# Designing an antibody against a barstar-domain protein

The target is a barstar (barnase inhibitor) domain-containing protein from Intrasporangiaceae, possibly one domain of it. Its site is mostly helical, with acidic side chains set among hydrophobic ones.

Target sequence: MIRLRPEAVDALLVEAMHHHVHVHVVDGGYDRETAYDAFAASFDLPEHFGRNLDALYDSLIEVATRHHGAWTLLWRPTPGSDVLEDQALLGVLGDLEHDAEQLTVAVEIARAG

Starting antibody Fv: VH: QVQLQESGPGLVKPSETLSLTCTVSGFSVSSAHWHWVRQAPGKGLEWLGVIKRSGGTNYNTPFTSRLTISVDTSKNQFSLKLSSVTAADTAVYYCARRHRRALSHWGQGTLVTVSS VL: EIVLTQSPDFQSVTPKEKVTITCRASQSVGSNLHWYQQKPDQSPKLLIKHANELQSGIPSRFSGSGSGTDFTLTINSLEAEDAATYYCQQSQYSQLTFGQGTKLEIK

Co-folded model of the target and the binder:
């Protein structure tokens, strides 16, 4: 998966608009549970979504089954959080990228300094 | 819940084609990667190959000339064909679902004996 | 091909003891190393994925550690039902491979 600073995210979104590249944005998440909320809201997951790593993977791979062509999942976590230290959560996104074949996962990281 | 069940002949003659089907319940066969693994009597697990969500396949190198894995979405099944079998192909054959790079769900296994 | 070598091949152990099984990969597999349990006449069952992530429904006495080439499966207090053969398996590369297995018996 790709890690992008905020200015690179802005450039990505501008390029996607100009070239009609499919980018799906997930905004928010500062810990495991609020990350589930952010993904559930962005992909309109049902209320019975299991709120665990396997359920997240299952939901997102199902979404990926419906996509035609290459697309990007861009996660923009809550600024200042340490949620990107959650190796198991990032591992799910890596597993998804590996299995979905035409998916690129990008994650916005904090600015340096 | 996801359930997998192997089916096919338990006895195959040498030089013929071993043909097995895995029926998937509780999950769409088009939404995951599906594997075949076998185990000769008293031996360890041997990975045979995978069919990906895309329909692409990847086979264990010794089997590339003899192995075909395919999907039938209308029946929610995937299948194994292994040609030119010998006694060395006698094994319990398992189908399995890949989930997060691991084989999370397995069928019960079916013994196939290659004998005259 | 990535060879996974398990140690020991066989171990006879007393209930309630701690059991350690190792898996060594011939080259780095990162964290893409998984552990399975197979009881006699049963299908393999996933215990641990990604070296240390316990699969849902697996007792907490099972744990895993390691990365790269050296991995360990630990059973902290052995139960009689844990008599089985244990396999490691790597998924880092397109050619998936299993270790040769470790058979665990109860004294």
């Amino acid at each position: 998966m790709i890690r992008l600073r905020p200015e690179a995210v802005d450039a990505l979104l501008v390029e996607a608009m100009h070239h009609h590249v499919h980018v799906h944005v997930v905004d928010g998440g500062y810990d495991r549970e609020t990350a589930y909320d952010a993904f559930a809201a962005s992909f309109d997951l049902p209320e019975h979504f299991g709120r665990n790593l396997d359920a997240l993977y299952d939901s997102l791979i199902e979404v990926a089954t419906r996509h035609h062509g290459a697309w990007t999942l861009l996660w923009r976590p809550t600024p200042g959080s340490d949620v990107l230290e959650d190796q198991a959560l990032l591992g799910v996104l890596g597993d998804l990228e590996h299995d979905a074949e035409q998916l690129t996962v990008a994650v916005e990281i904090a600015r340096a300094g | 819940q996801v359930q997998l069940q192997e089916s096919g002949p338990g006895l195959v003659k040498p030089s013929e084609t071993l043909s097995l089907t895995c029926t998937v319940s509780g999950f769409s066969v088009s939404s995951a990667h599906w594997h075949w693994v076998r185990q000769a009597p008293g031996k360890g697990l041997e990975w045979l190959g995978v069919i990906k969500r895309s329909g692409g396949t990847n086979y264990n190198t010794p089997f590339t000339s003899r192995l075909t894995i395919s999907v039938d979405t209308s029946k929610n099944q995937f299948s194994l064909k292994l040609s030119s079998v010998t006694a060395a192909d006698t094994a319990v054959y398992y189908c399995a679902r890949r989930h997060r790079r691991a084989l999370s769900h397995w069928g019960q296994g079916t013994l196939v004996t290659v004998s005259s | 091909e990535i060879v996974l070598t398990q140690s020991p091949d066989f171990q006879s152990v007393t209930p309630k003891e701690k059991v350690t099984i190792t898996c060594r990969a011939s080259q780095s597999v990162g964290s893409n190393l998984h552990w399975y349990q197979q009881k006699p006449d049963q299908s393999p069952k996933l215990l641990i994925k990604h070296a240390n992530e316990l699969q849902s429904g697996i007792p907490s006495r099972f744990s895993g550690s390691g990365s790269g080439t050296d991995f360990t499966l630990t059973i902290n207090s052995l139960e009689a039902e844990d008599a089985a053969t244990y396999y490691c398996q790597q998924s880092q590369y397109s050619q998936l491979t299993f270790g040769q297995g470790t058979k665990l018996e109860i004294k």

Numbering is sequential along each chain. Antibody residues are marked heavy-chain or light-chain; all others are the target's. Every structure and binding outcome here is computed rather than measured. Each design modifies the incumbent, the best so far.

## The heavy-chain loops and their surroundings

Heavy-chain Arg100, in CDR-H3, forms salt bridges with Asp54 and Asp95 and lies against Tyr57. Does the R100S design lose affinity?

Yes, predicted affinity falls sharply, and the starting antibody stays. No reliable pose emerges, probably because a short, neutral serine cannot bridge the aspartates.

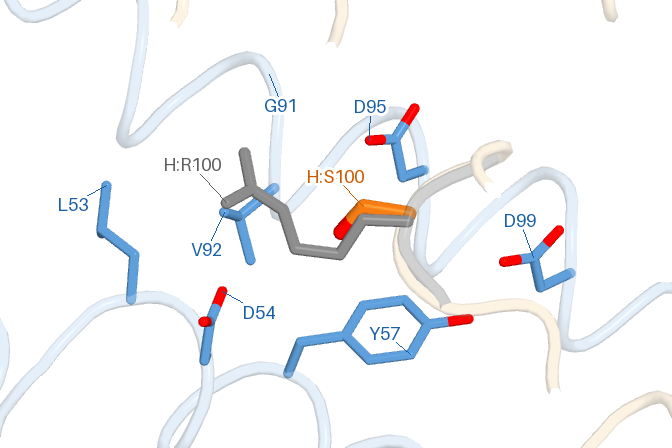
Heavy-chain R100S near Asp54, Tyr57 and Asp95, with the old side chain gray, the new orange and target residues blue. Here and below, any dashes link polar atoms that lie close in one sampled model; the text follows the consensus of the predictions, so the two can differ.

Heavy-chain Ser31 grazes Glu62 and Thr65, while heavy-chain Gly56 and light-chain Gln55 lack steady contacts. After heavy-chain S31E/G56S and light-chain Q55E, does the antibody bind more or less avidly?

More avidly, the prediction suggests, and all three carry forward. Heavy-chain Glu31 brushes Thr65, heavy-chain Ser56 stays free, and light-chain Glu55 sits near the like-charged Asp54. Elsewhere, heavy-chain His33 gains a hydrogen bond to Asp99 and heavy-chain Arg100 settles against Asp54, while CDR-H2 loses contacts. This rearrangement may help, but no single replacement can be credited.

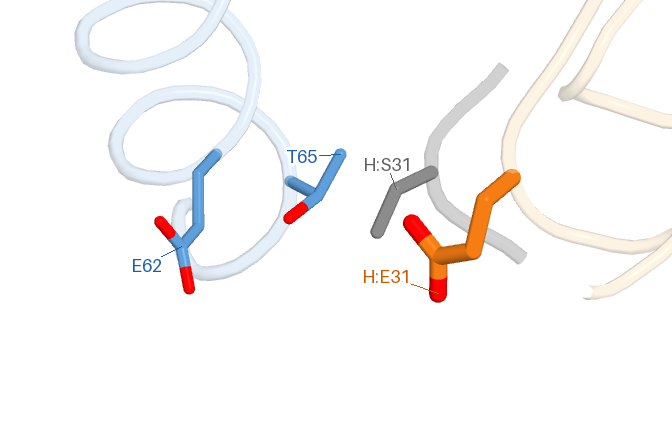
Heavy-chain S31E beside Glu62 and Thr65.

Heavy-chain Ser28, in CDR-H1, has no lasting target contact. Any binding penalty from S28P?

None is predicted, and no bonus either, so the incumbent stands. Proline also stays clear of the target, which may explain the indifference.

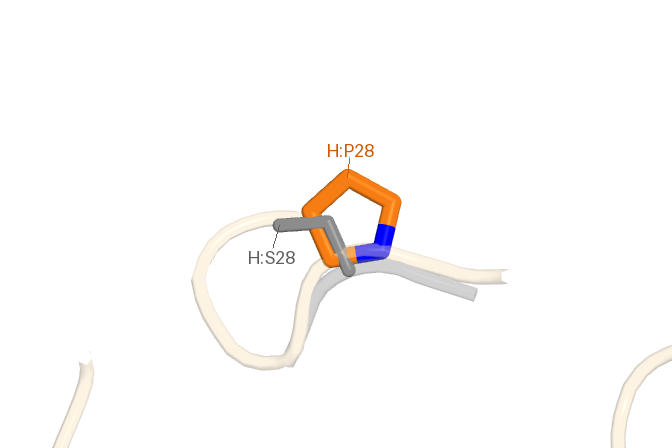
Heavy-chain S28P, with no target residue close enough to draw.

Heavy-chain Arg98, in CDR-H3, forms a salt bridge with Asp99. In which direction, if any, does R98S move binding?

Upward: modelled binding improves, and this design becomes the incumbent. Serine makes no steady contact, and heavy-chain Arg101 loses its hydrogen bond to His98. These losses do not explain the gain, though the bridge appears dispensable.

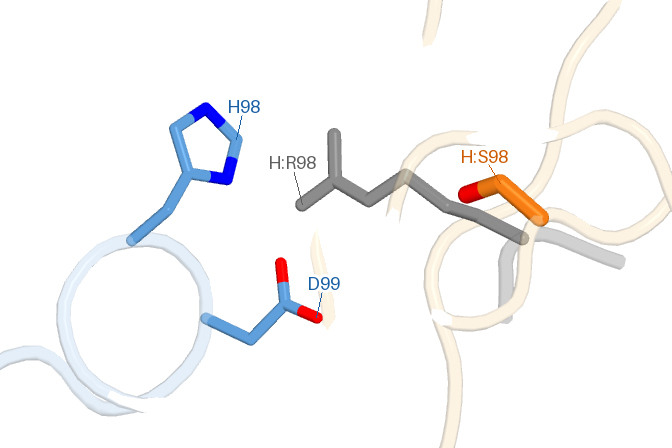
Heavy-chain R98S near His98 and Asp99.

Heavy-chain Arg101 pairs with Asp95 and rests against His98. Does R101T affect how the antibody binds?

It seems to: computed binding weakens greatly, so arginine stays. Threonine touches both residues and hydrogen-bonds to Asp95, but the salt bridge is gone. Its short, branched side chain may fit poorly, beyond any cost of losing the charge.

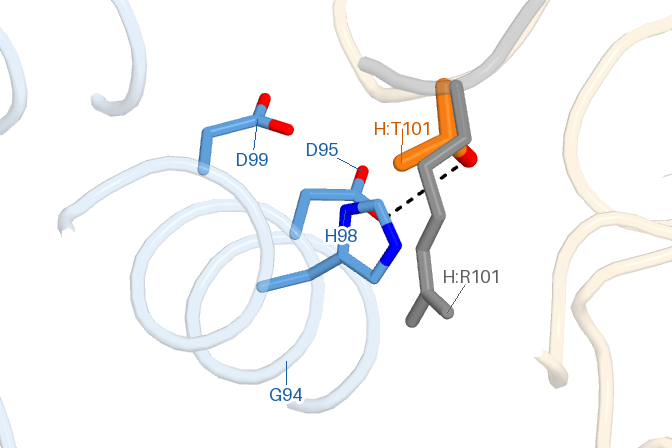
Heavy-chain R101T beside Asp95 and His98.

## Around Asp54, Tyr57 and Asp95

Heavy-chain His99 lies against Asp54 and Tyr57 and hydrogen-bonds to Asp58. Heavy-chain His33 and light-chain His50 hydrogen-bond to Asp99 and Asp95, respectively. Does heavy-chain H33N/H99D with light-chain H50L lose affinity?

Yes, a large loss is predicted, and the incumbent holds. The complex cannot be modelled with confidence. The added aspartate probably repels its acidic neighbors, and leucine's side chain cannot hydrogen-bond, but the individual effects are inseparable.

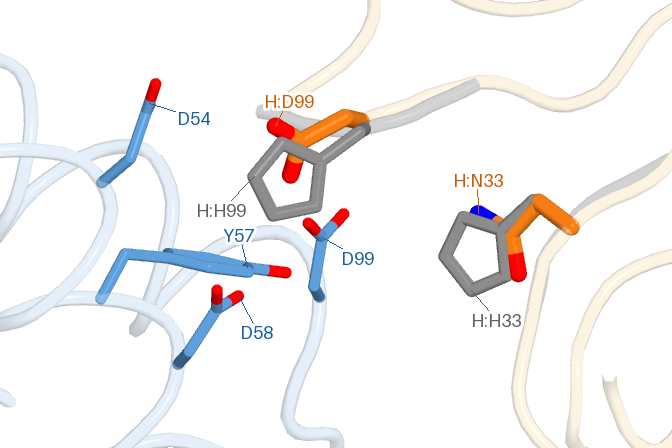
Heavy-chain H33N/H99D laid onto the incumbent's pose, near Asp54, Tyr57, Asp58 and Asp99.

Light-chain Glu53 touches Leu53 and lies near Asp54, while heavy-chain His99 and heavy-chain Arg101 engage Asp58 and Asp95, respectively. After heavy-chain H99R/R101M and light-chain E53K, is binding more or less avid?

Far less avid, by prediction, and none is kept. With no dependable pose, the cause is uncertain. Extra positive charge might suit an acidic site, yet perhaps cannot offset a disturbed CDR-H3 fit.

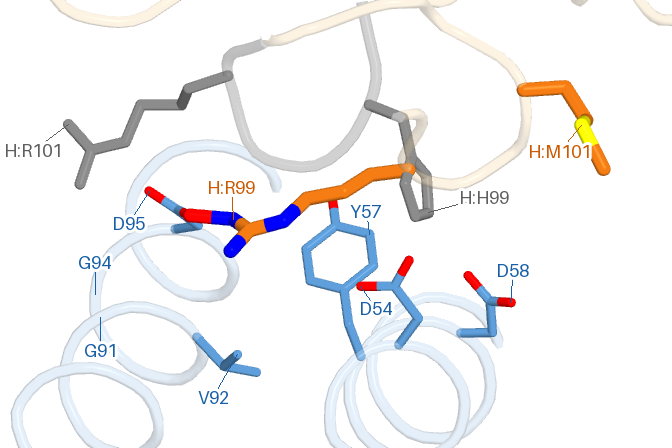
Heavy-chain H99R/R101M with Asp54, Tyr57, Asp58 and Asp95.

Heavy-chain Ser56 now skims Glu101, and heavy-chain Arg100 still bridges Asp54 and Asp95. Does heavy-chain S56H/R100K affect binding?

It seems to: expected binding weakens severely, leaving the incumbent in place. The antibody docks differently, with the new histidine hydrogen-bonding to Asp54 and the lysine reaching Glu101 and the His98 backbone. Lysine keeps the charge but lacks arginine's broad guanidinium group, which may matter, although the histidine could also drive the shift.

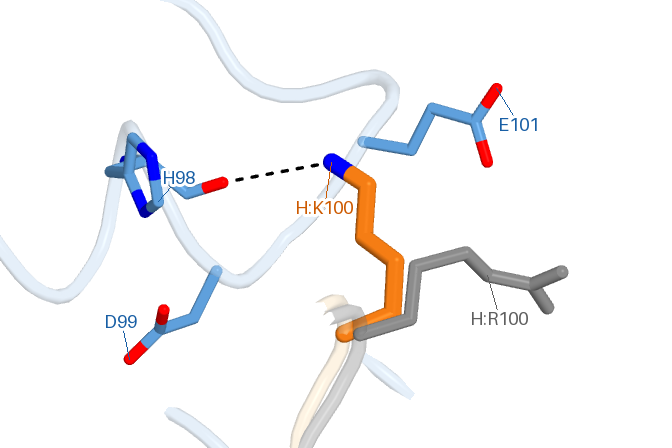
Heavy-chain R100K near His98, Asp99 and Glu101, with the incumbent laid onto the new pose.

Heavy-chain Arg100 also presses against Tyr57. Does a design with the hydrophobic replacement R100I lose affinity?

Yes, modelled affinity drops steeply, and arginine is retained. No convincing pose is found. As with serine, losing the reach and polar bonds that link both aspartates is the likely cause.

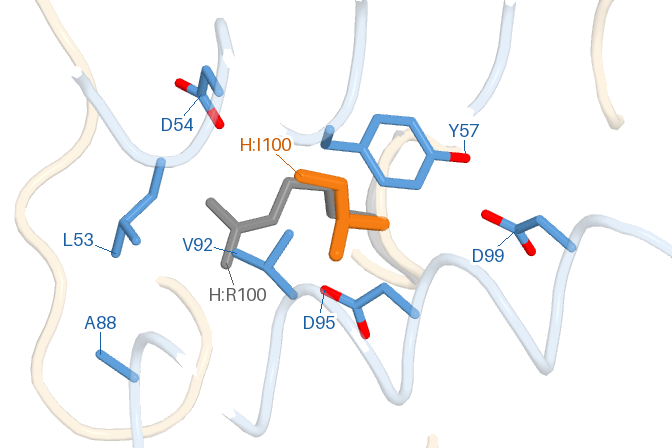
Heavy-chain R100I laid onto the incumbent's pose, near Asp54, Tyr57 and Asp95.

## The rim and the light-chain side

Heavy-chain His33 hydrogen-bonds to Asp99, whereas light-chain Ser31, in CDR-L1, has no steady partner. After heavy-chain H33A and light-chain S31M, does the antibody bind more or less avidly?

More avidly, according to the computation, and both join the incumbent. Alanine gives up the hydrogen bond, methionine just reaches Gln87, and heavy-chain Arg53 leaves Thr65. These contacts offer no clear explanation, and either replacement could be responsible.

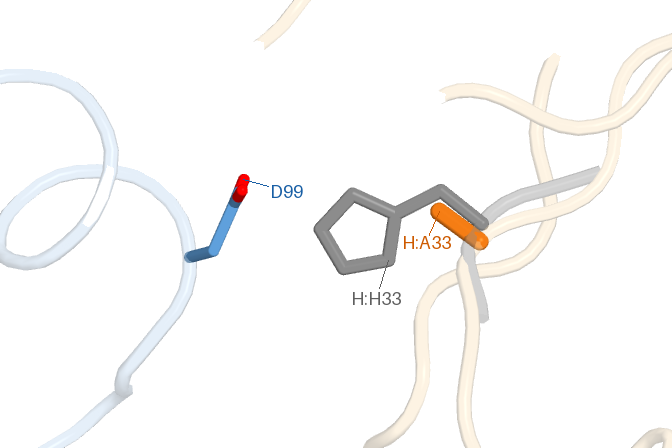
Heavy-chain H33A beside Asp99.

In this incumbent, heavy-chain Arg53 leans on Ile61, and heavy-chain Arg101 on His98 without a steady salt bridge. Any binding penalty from heavy-chain R53L/R101Q?

None is expected, nor any bonus, so the incumbent remains. Leucine keeps the Ile61 contact, while glutamine touches His98 and hydrogen-bonds to Asp95. A fairly long, neutral hydrogen-bond donor may therefore suffice here, unless the two replacements offset each other.

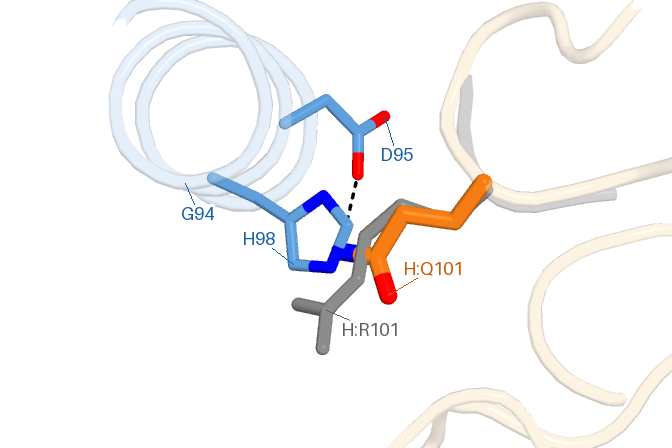
Heavy-chain R101Q with Gly94, Asp95 and His98.

Heavy-chain Ser54 hydrogen-bonds to Glu101, heavy-chain Arg101 meets His98, and light-chain Asn32 grazes Asp95. Which way, if either, does binding move with heavy-chain S54H/R101Y and light-chain N32R?

Downward: predicted binding deteriorates greatly, and the design is dropped. Its pose is uncertain. Bulky tyrosine and arginine may crowd the helix around Asp95, though no replacement can be singled out.

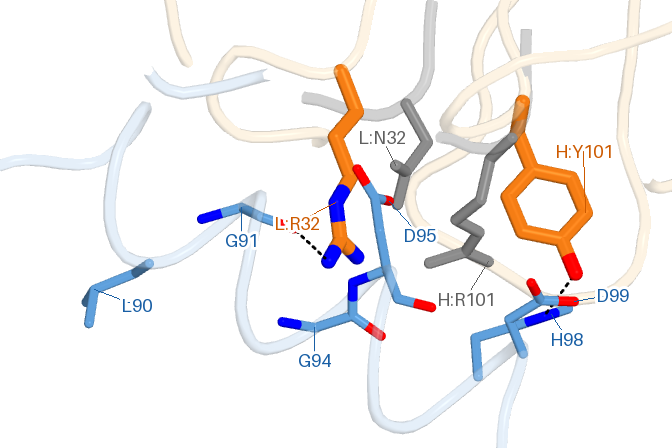
Heavy-chain R101Y and light-chain N32R near Gly91, Gly94, Asp95 and His98.

Light-chain Asn32 makes only glancing contact with Asp95. Does N32L affect binding?

It seems to: computed binding improves, giving a new incumbent. Leucine itself hardly touches Asp95, but light-chain His50 now nestles against Gly91. The benefit may be indirect, through the positioning of that histidine.

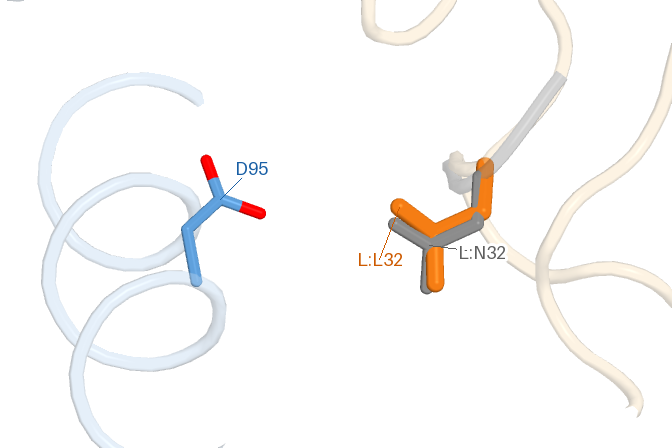
Light-chain N32L beside Asp95.

Light-chain Glu53, in CDR-L2, contacts Leu53 close to the negative charge of Asp54. Does the E53L design lose affinity?

No, predicted affinity is preserved, and without a gain the incumbent stays. The new leucine touches Leu53 and Ala88, while heavy-chain Arg100 trades packing against Asp95 for Val92. Any relief from repulsion may be small or cancelled by that shift.

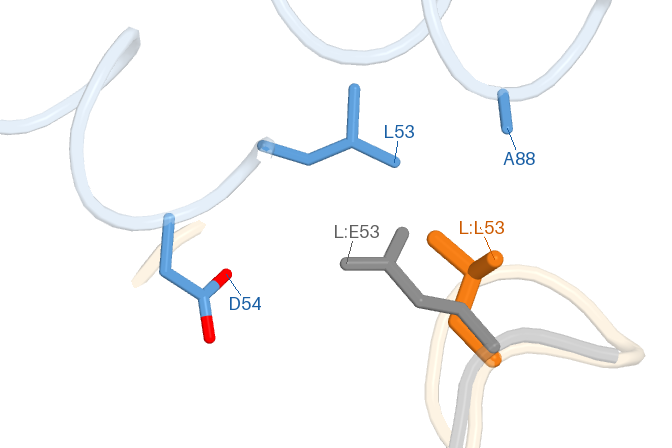
Light-chain E53L near the target's Leu53, Asp54 and Ala88.

Heavy-chain Arg101 again forms a salt bridge with Asp95 while touching His98, and light-chain Glu55 sits near Asp54. After heavy-chain R101K and light-chain E55V, is binding more or less avid?

Much less avid in the model, so neither is adopted. Lysine touches Asp95 and His98 without a salt bridge, valine makes no steady contact, and light-chain His50 leaves Gly91. Lysine may lack the bonding geometry that arginine and glutamine offer, but valine could share the blame.

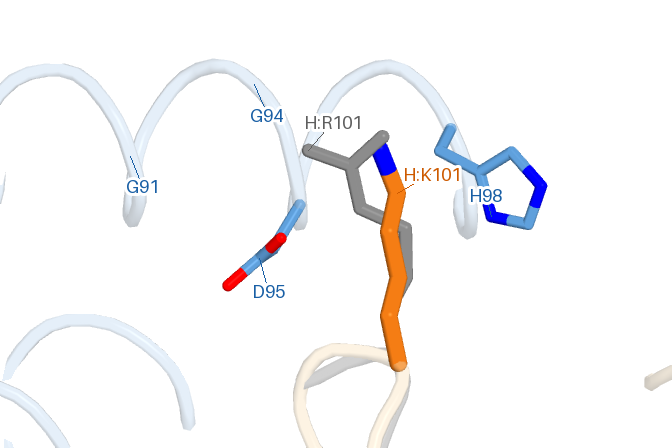
Heavy-chain R101K with Gly91, Gly94, Asp95 and His98.

## The whole interface

The best design combines heavy-chain S31E/H33A/G56S/R98S with light-chain S31M/N32L/Q55E. It is predicted to bind far better than the start, with a confidently modelled interface.

Final sequence: VH: QVQLQESGPGLVKPSETLSLTCTVSGFSVSEAAWHWVRQAPGKGLEWLGVIKRSGSTNYNTPFTSRLTISVDTSKNQFSLKLSSVTAADTAVYYCARSHRRALSHWGQGTLVTVSS VL: EIVLTQSPDFQSVTPKEKVTITCRASQSVGMLLHWYQQKPDQSPKLLIKHANELESGIPSRFSGSGSGTDFTLTINSLEAEDAATYYCQQSQYSQLTFGQGTKLEIK

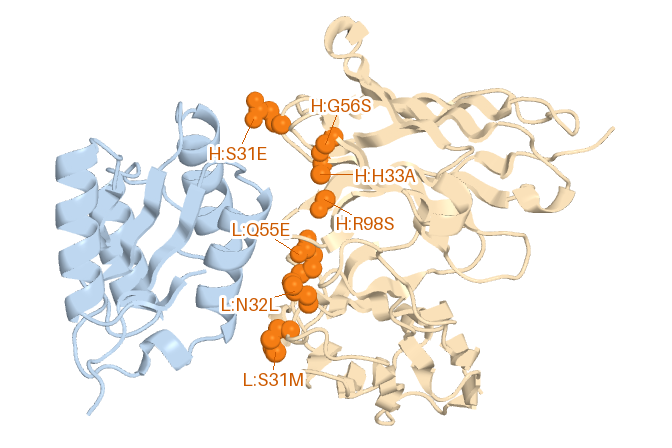
The final complex, with the target pale blue, the antibody pale orange and side chains that differ from the start as orange spheres.

The predictions favor a CDR-H3 fitted to the aspartates. Heavy-chain Arg100 links Asp54 and Asp95 while touching Tyr57, and every design replacing it fares far worse. Heavy-chain position 101 prefers a long hydrogen-bond donor against Asp95 and His98: arginine, or possibly glutamine. Heavy-chain His99 bonds to Asp58 and seems worth keeping, though it is never replaced alone.

Around this core, light-chain Lys49 pairs with Asp54, light-chain His50 engages Gly91 and Asp95, and heavy-chain Ser54 bonds to Glu101. The predictions also favor a small serine at heavy-chain 98 and a hydrophobic leucine at light-chain 32. They argue against threonine at heavy-chain 101, against treating lysine as interchangeable with arginine, and against assuming that an acidic target rewards every positive charge.